The target is the protein component of ribonuclease P from Eubacteriales, part of the enzyme that trims the 5′ leader from precursor tRNA. Its site spans helices, strands and loops, and mixes aromatic and polar side chains with many lysines and arginines. All structures and binding outcomes here come from computation, and none has been measured.

The target sequence: MKKIHRLKKNAEFQRIYRKGSYIATKTLVAYIKPNNLKETRIGITVSKKYGKSVKRNRIRRLISESFRLLKDKVKPGYDIVFVARKTDTYEDAGLSSVMAVMSYMLDKLNVLEKEPK

The starting design, a 68-residue minibinder: MTKEEIKEILQEIEDEQILIGADVQSEVANHSGDDEISKKVREVAEIFYDISDAINKIRDEILEELDQ

The predicted pose of the binder on its target:
């Protein structure tokens, strides 16, 4: 249940960046491309502008945990890359705020399943 | 250099490509219009991806040779 399928190779990230659809917010960008697999896979990367390694590792973990909590609602068959970037106005992200932004983006990308009855 | 050391360097290069690619795409997202600056940002991004593709290809060739 908590396992997340990860993208690993640069060619995979690059293909999604170049050929996928995207939505951007002030703090996150999501790139998405259909795959031919039975699972949705994610990549997580953090802009160098976001901060030093401690801050980048923290936001990476928050993105990973946010996706894990939303995973059951996410349609299978997509490769999704989340890119974290820092805005001028927000220094400290928390799980609730990252999860809210992620849920908004996934909904706008039309990759959330309808809720079961 | 040992096979393991070569593979480690190639992995470090790949990790850096992924990191730089994220920064490139963040700038593309920030410049999504049809103005001249936005067009140049996308042009730079495409140049980076072409270079990155060439690096990917050579890395794969090196790894294949090491496994023989």
């Amino acid at each position: 249940m908590k396992k997340i399928h990860r993208l690993k190779k640069n060619a995979e990230f690059q293909r999604i960046y170049r050929k996928g659809s995207y939505i951007a917010t002030k703090t996150l960008v999501a790139y998405i491309k259909p795959n031919n697999l039975k699972e949705t896979r994610i990549g997580i990367t953090v802009s160098k502008k976001y901060g030093k390694s401690v801050k980048r590792n923290r936001i990476r973990r928050l993105i990973s945990e946010s996706f894990r909590l939303l995973k059951d609602k996410v349609k299978p068959g997509y490769d999704i890359v989340f890119v974290a970037r820092k805005t001028d106005t927000y220094e400290d992200a928390g799980l609730s705020s990252v999860m809210a932004v992620m849920s908004y983006m996934l909904d706008k990308l039309n990759v959330l399943e309808k809720e079961p009855k | 250099m040992t096979k393991e050391e070569i593979k480690e360097i190639l992995q470090e290069i790949e990790d850096e490509q992924i990191l730089i690619g994220a920064d490139v795409q963040s700038e593309v997202a920030n410049h999504s219009g049809d103005d001249e600056i936005s067009k140049k940002v996308r042009e730079v991004a495409e140049i980076f991806y072409d270079i990155s593709d060439a690096i990917n290809k050579i890395r794969d060739e090196i790894l294949e040779e090491l496994d023989q």

Two binder helices meet the site. Helix 1 runs from target Asn10, Phe13 and Tyr17 across the strand residues Tyr31 and Thr45 to the loops bearing Ser47 and Arg85. Helix 2 faces target Asn10, Gln14, Tyr17 and Arg18. Each mutant is made from the best design so far, called the reference, and is compared with it.

With the edit L19D, the mutant roughly matches the reference in predicted binding. Binder Leu19, on helix 1, rests against target Lys48, whereas aspartate only grazes it. An acid beside a lysine looks attractive, but no salt bridge appears, and loose charge attraction may merely offset the lost packing. Leu19 stays.

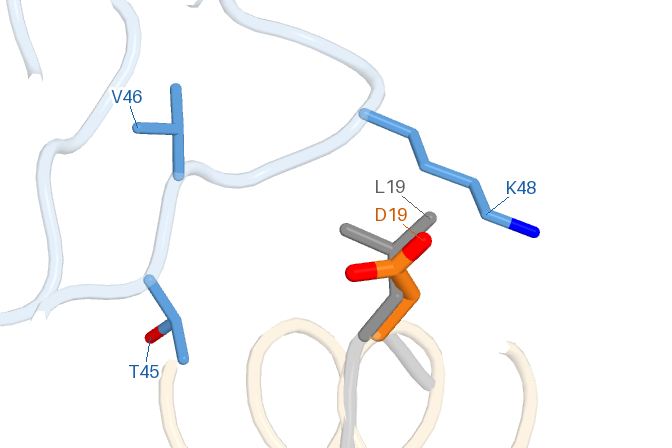
L19D beside target Thr45, Val46 and Lys48, with the old side chain gray, the new one orange and target residues blue. Only one of the repeated predictions is pictured each time, with dashes for its possible hydrogen bonds; some don't hold up in repeat predictions, and the text doesn't count them.

Mutant Q17I has diminished predicted binding. Binder Gln17, on helix 1, lies against target Asn10, and with isoleucine the binder cannot be placed reliably. A branched hydrocarbon is plausibly a poorer neighbor for that amide than flexible, polar glutamine. The edit is dropped.

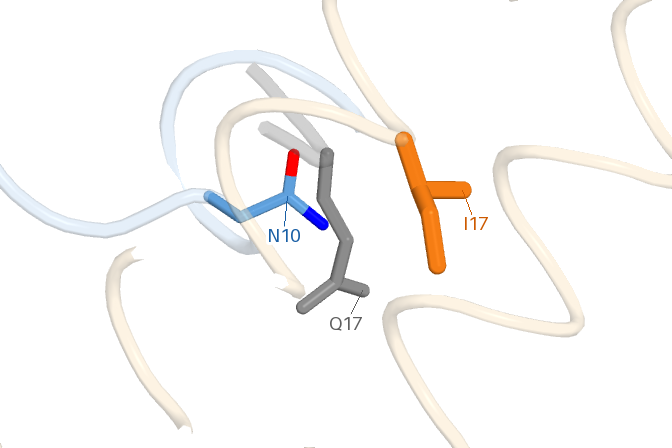
Q17I laid onto the reference pose, with target Asn10.

Looking at A22E, the computed verdict is neutral. Binder Ala22, on helix 1, touches target Thr45, while glutamate reaches Tyr17 and Val83 instead. Its methylene groups can pack there, but its charge finds no partner, so the exchange may be an even one. Alanine remains.

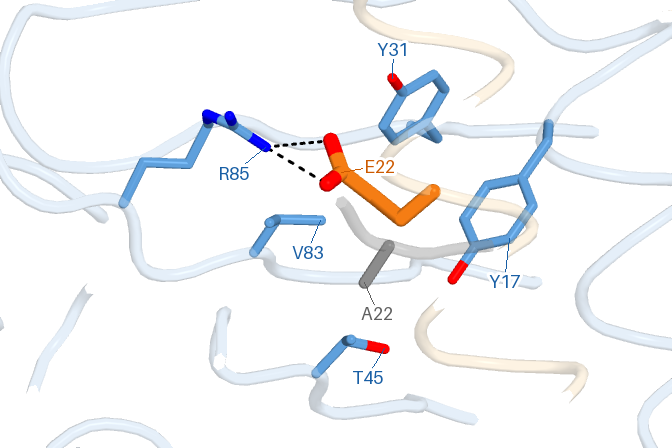
A22E among target Tyr17, Tyr31, Thr45, Val83 and Arg85.

N30D is predicted to be binding-neutral. Binder Asn30, on helix 1, hydrogen-bonds to target Arg85. Aspartate could in principle pair with that arginine, yet it holds no lasting contact with the target. The original bond therefore seems to contribute little, and the reference is unchanged.

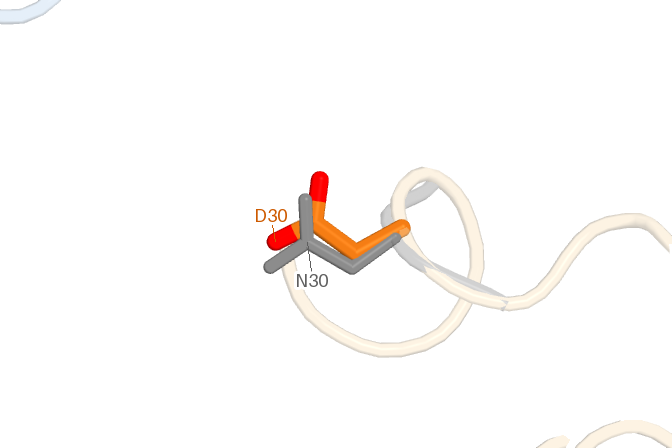
N30D with the old binder laid onto the new pose and no target residue near enough to draw.

Were the binder to take on E46D, the expected result would be little change in binding. Binder Glu46, on helix 2, forms a salt bridge with target Arg18, which the shorter aspartate hardly reaches. Binder Asp23 also stops packing against target Ser47. Neither loss registers, perhaps because water competes well for such polar groups. Glu46 is retained.

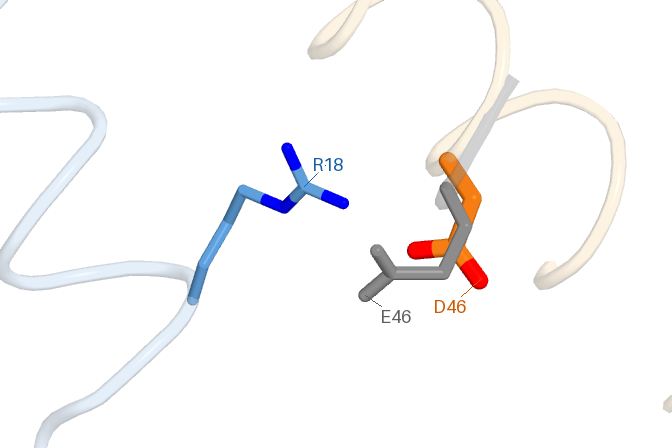
E46D beside target Arg18.

In S26L versus the reference, the predicted advantage goes to the mutant. Binder Ser26, on helix 1, only skims target Tyr31 and Arg85, whereas leucine packs against Val83 and Arg85. The larger nonpolar side chain probably covers strand surface that serine leaves open, and even arginine offers a hydrocarbon stem to lean on. S26L is carried forward.

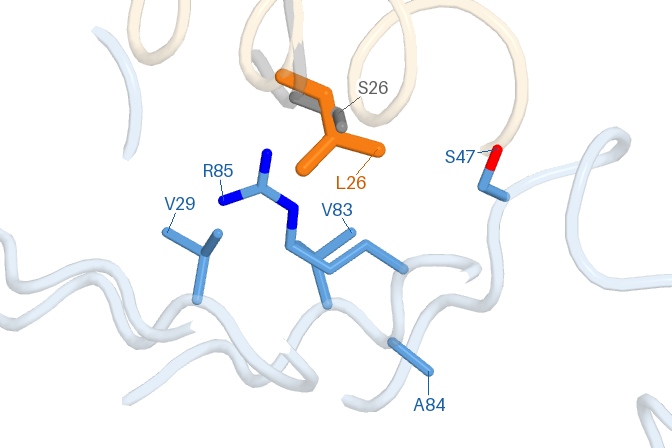
S26L among target Val29, Ser47, Val83, Ala84 and Arg85.

With Q17F, the mutant falls far below the new reference in predicted binding. The contact of binder Gln17 with target Asn10 gives way to a complex with no dependable arrangement. Like isoleucine, phenylalanine removes an amide next to a polar target residue, and its rigid ring may also be hard to fit. Gln17 stays.

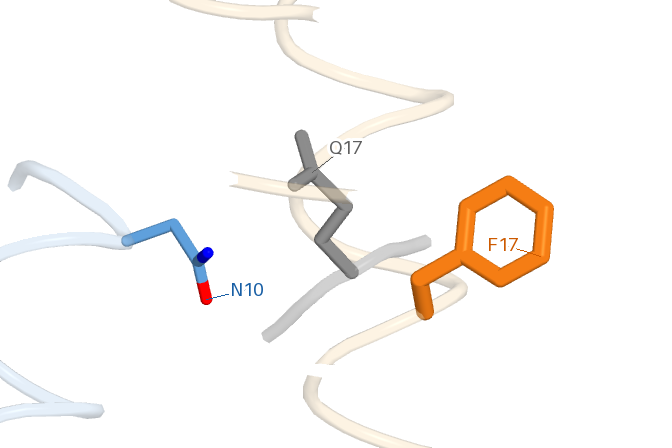
Q17F laid onto the reference pose, with target Asn10.

Mutant Q25L shows sharply diminished binding in the prediction. Binder Gln25, on helix 1, lies against target Tyr17 and Tyr31, and its backbone hydrogen-bonds to Tyr31. The mutant's placement is too uncertain to read contacts from. Tyrosines carry hydroxyls as well as rings, so this spot may suit a slender, polar-tipped side chain better than a forked hydrocarbon. The edit is discarded.

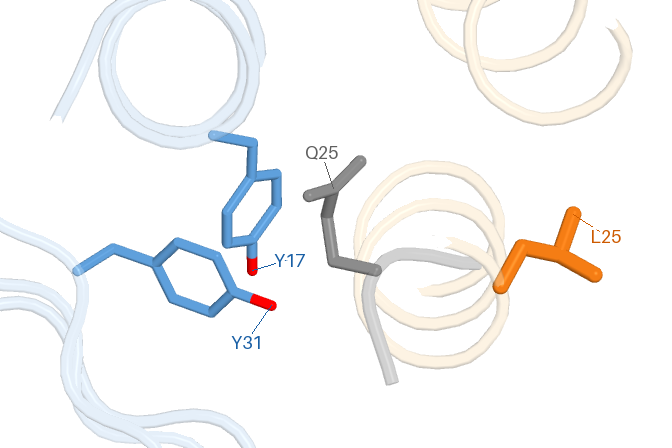
Q25L laid onto the reference pose, with target Tyr17 and Tyr31.

Looking at N56D, the computed verdict is favorable. Binder Asn56, on helix 2, hydrogen-bonds to target Asn10, and aspartate keeps that bond while adding packing. A carboxylate may be the better acceptor, and it suits a basic target.

Elsewhere, the backbone of binder Ile18 gains a hydrogen bond to target Tyr17. The binder also loses the Gln25 backbone bond to target Tyr31, the Asn30 bond to target Arg85 and the packing of Tyr49 against target Tyr17, so the cause need not be purely local. N56D joins S26L in the reference.

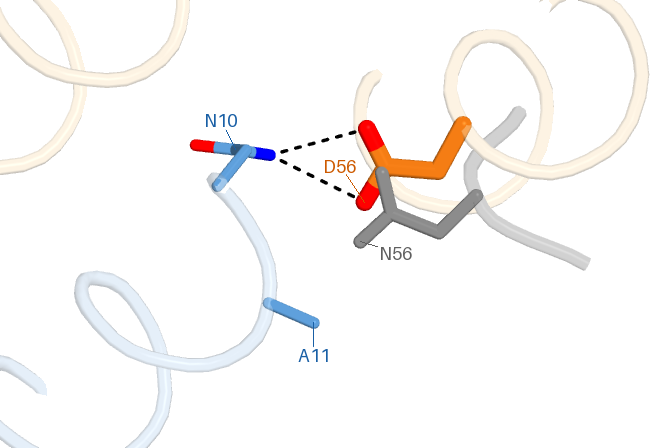
N56D beside target Asn10 and Ala11.

E14F is a large predicted loss for binding. Binder Glu14, on helix 1, sits against target Asn10 and hydrogen-bonds to its backbone. Phenylalanine cannot make that bond, and no trustworthy docking emerges. Because a backbone partner has little freedom to move, this bond may help fix the helix in place. Glu14 is kept.

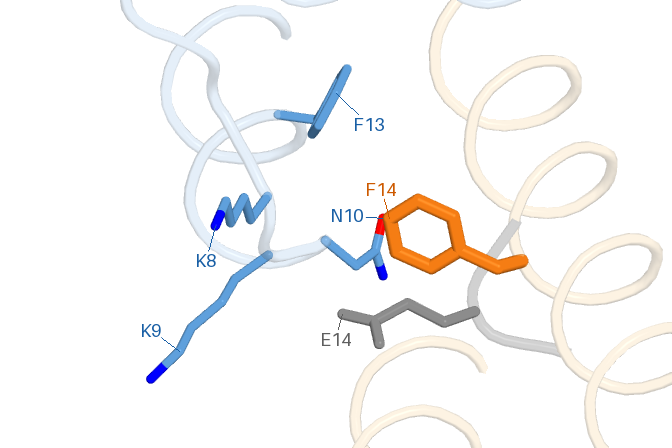
E14F among target Lys8, Lys9, Asn10 and Phe13.

Were the binder to take on G21L, the expected result would be a severe loss of binding. Binder Gly21, on helix 1, makes only glancing contact with target Gln14 and Tyr17, and leucine leaves the binding mode unresolved. A residue with few contacts can still matter: glycine probably lets the two helices approach closely. It remains in place.

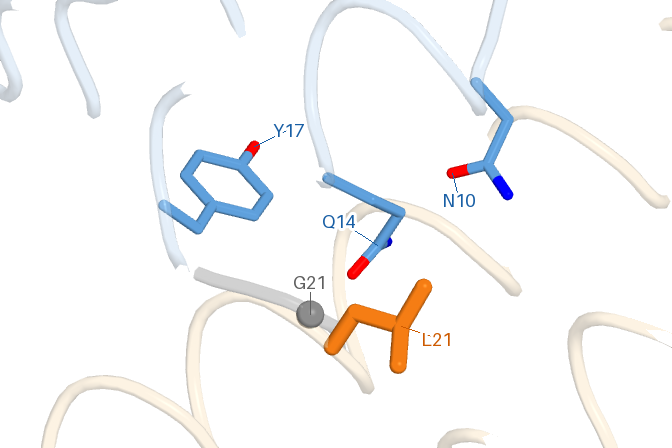
G21L laid onto the reference pose, with target Asn10, Gln14 and Tyr17.

In I18E versus the reference, the predicted advantage lies heavily with the reference. Binder Ile18, on helix 1, nestles among target Asn10, Phe13 and Thr45, with its backbone bonded to Tyr17. The glutamate mutant finds no convincing position. Burying a charge against phenylalanine likely costs hydration and sacrifices hydrophobic packing, so Ile18 stays.

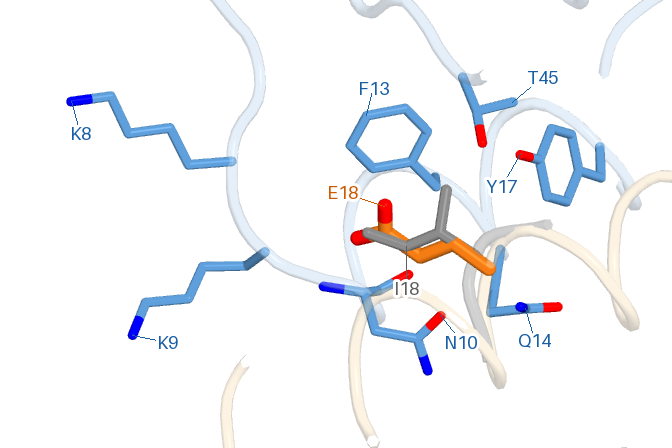
I18E laid onto the reference pose, with target residues including Asn10, Phe13, Tyr17 and Thr45.

With E16K, the mutant stands about level with the reference in computed binding. Binder Glu16, on helix 1, forms a salt bridge with target Lys48, while lysine has no stable partner. Meanwhile binder Asp53 gains a bridge to target Arg18, and binder Asp56 loses its packing against target Asn10. These shifts may cancel, or the Lys48 bridge may be worth little. The edit is not kept.

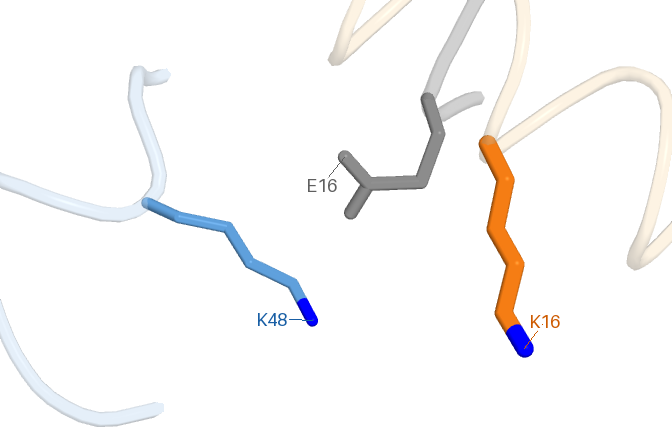
E16K beside target Lys48.

Mutant G21D has greatly diminished predicted binding. Where binder Gly21 lies lightly against target Gln14 and Tyr17, aspartate just brushes Lys8, with the binder in a different pose. Both a nonpolar and an acidic replacement fare badly, which points to a shortage of room. Glycine is retained.

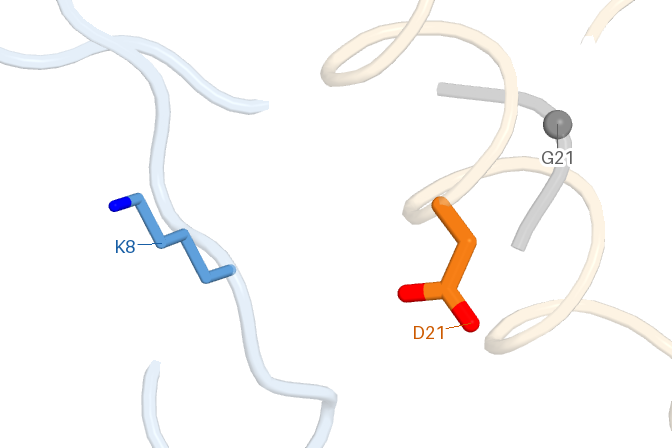
G21D with the old binder laid onto the new pose, beside target Lys8.

Looking at A22M, the computed verdict is strongly unfavorable. In this reference, binder Ala22 packs against target Tyr17 and Val83, and its backbone bonds to Tyr31. Methionine yields no well-defined complex. Size alone is a weak explanation, since glutamate is tolerated in the starting design. Binder Leu26, one turn away, may now limit the space, but the contacts do not settle this. Ala22 stays.

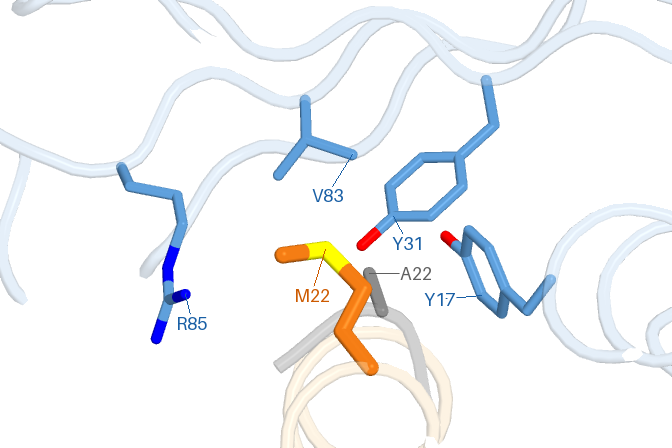
A22M among target Tyr17, Tyr31, Val83 and Arg85.

D53E is a predicted gain for binding. Binder Asp53, on helix 2, contacts target Gln14 and Arg18 in the starting design but holds neither steadily in the reference. Glutamate restores a hydrogen bond to Gln14 and a salt bridge to Arg18. The charge is the same, so the extra methylene probably supplies useful reach. D53E enters the reference.

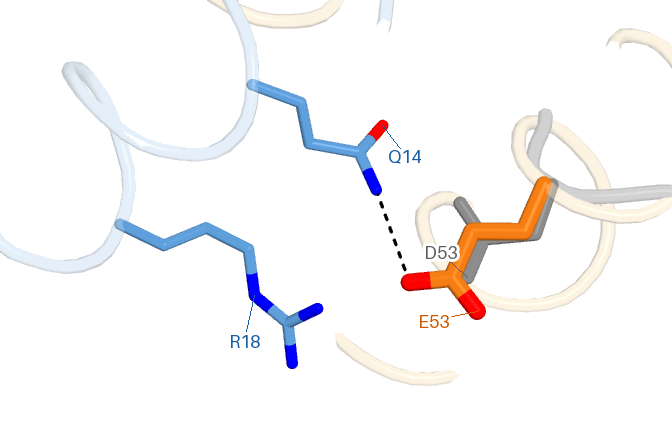
D53E beside target Gln14 and Arg18.

Were the binder to take on Q17H, the expected result would be a large loss of binding. Binder Gln17 packs against target Asn10, whereas histidine scarcely meets it. Histidine is polar, so polarity alone cannot explain this position. Taken with isoleucine and phenylalanine, it suggests that glutamine's flexible, slender shape matters. The edit is rejected.

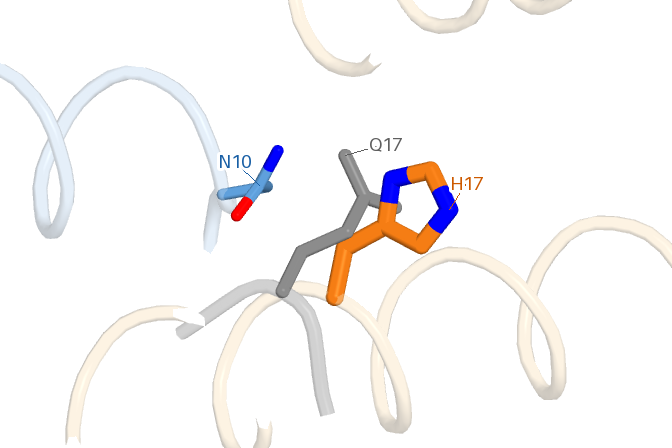
Q17H beside target Asn10.

In D23E versus the reference, the computed advantage goes to the mutant. Binder Asp23, on helix 1, no longer has a persistent target contact, and glutamate reaches target Ser47 with a hydrogen bond. The backbone of binder Leu26 also gains a bond to target Tyr31, although binder Glu53 loses its bridge to target Arg18. Added reach again seems to help, and D23E is carried forward.

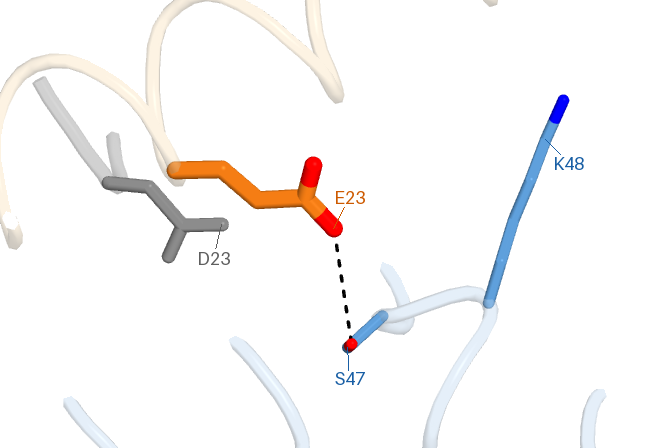
D23E beside target Ser47 and Lys48.

With D56Q, the mutant underperforms the reference in predicted binding by a wide margin. Binder Asp56 both bonds to and packs against target Asn10, while glutamine leaves the binder's position in doubt. Neutral asparagine also makes that bond, so extra length probably adds to any cost of removing the charge. Asp56 stays.

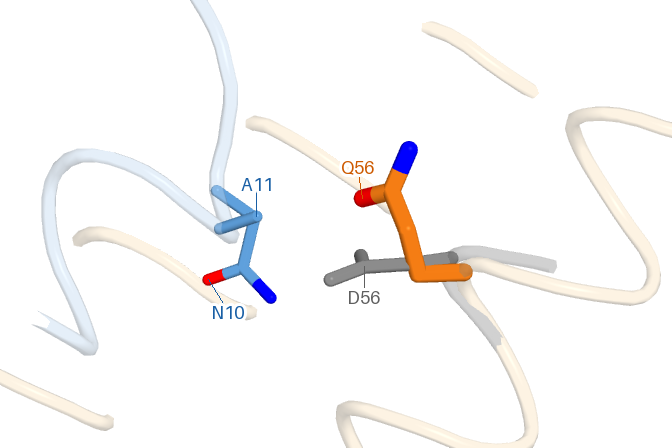
D56Q beside target Asn10 and Ala11.

The best design overall carries D23E, S26L, D53E and N56D. It is predicted to bind far better than the starting design, and its modelled interface is a confident one.

Its sequence: MTKEEIKEILQEIEDEQILIGAEVQLEVANHSGDDEISKKVREVAEIFYDISEAIDKIRDEILEELDQ

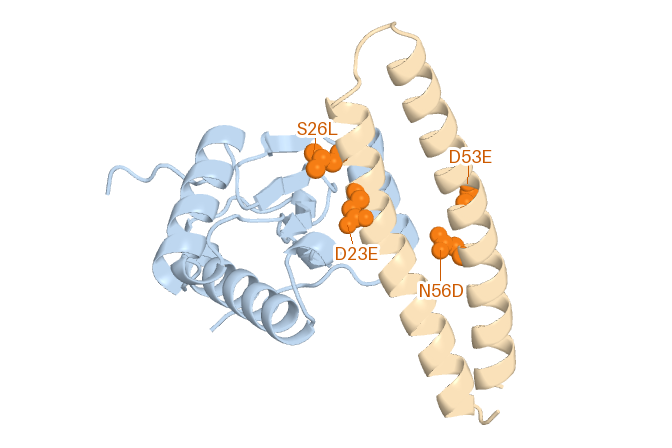
The whole final complex, with the target pale blue, the binder pale orange and the side chains from D23E, S26L, D53E and N56D as orange spheres.

The predictions favor a binder that closely surrounds target Asn10. On helix 1, this means Glu14 bonding to the target backbone, a flexible Gln17, and a hydrophobic Ile18 that also covers target Phe13 and Thr45. On helix 2, it means a short acid at position 56. Binder Ser52 bonds to target Asn10 and Gln14, and binder Tyr49 lies against target Gln14 and Arg18, though no edit tests either.

Across the target's tyrosines and strands, the favored binder has glycine at 21, alanine at 22, glutamine at 25 and leucine at 26, which rests on target Val29 in the final complex. Glutamate is preferred to aspartate at binder positions 23 and 53, although only Glu23 keeps a steady contact in that complex. Binder positions 16, 19, 30 and 46 each tolerate the one replacement tried, even at the cost of a contact.

The predictions argue against adding a side chain at binder position 21, an acid at 18, methionine at 22 or glutamine at 56. They also disfavor rings or isoleucine at 17, and hydrophobic replacements at 14 and 25. Even on this basic target, an acidic side chain appears to help only where its length and position bring it to a partner.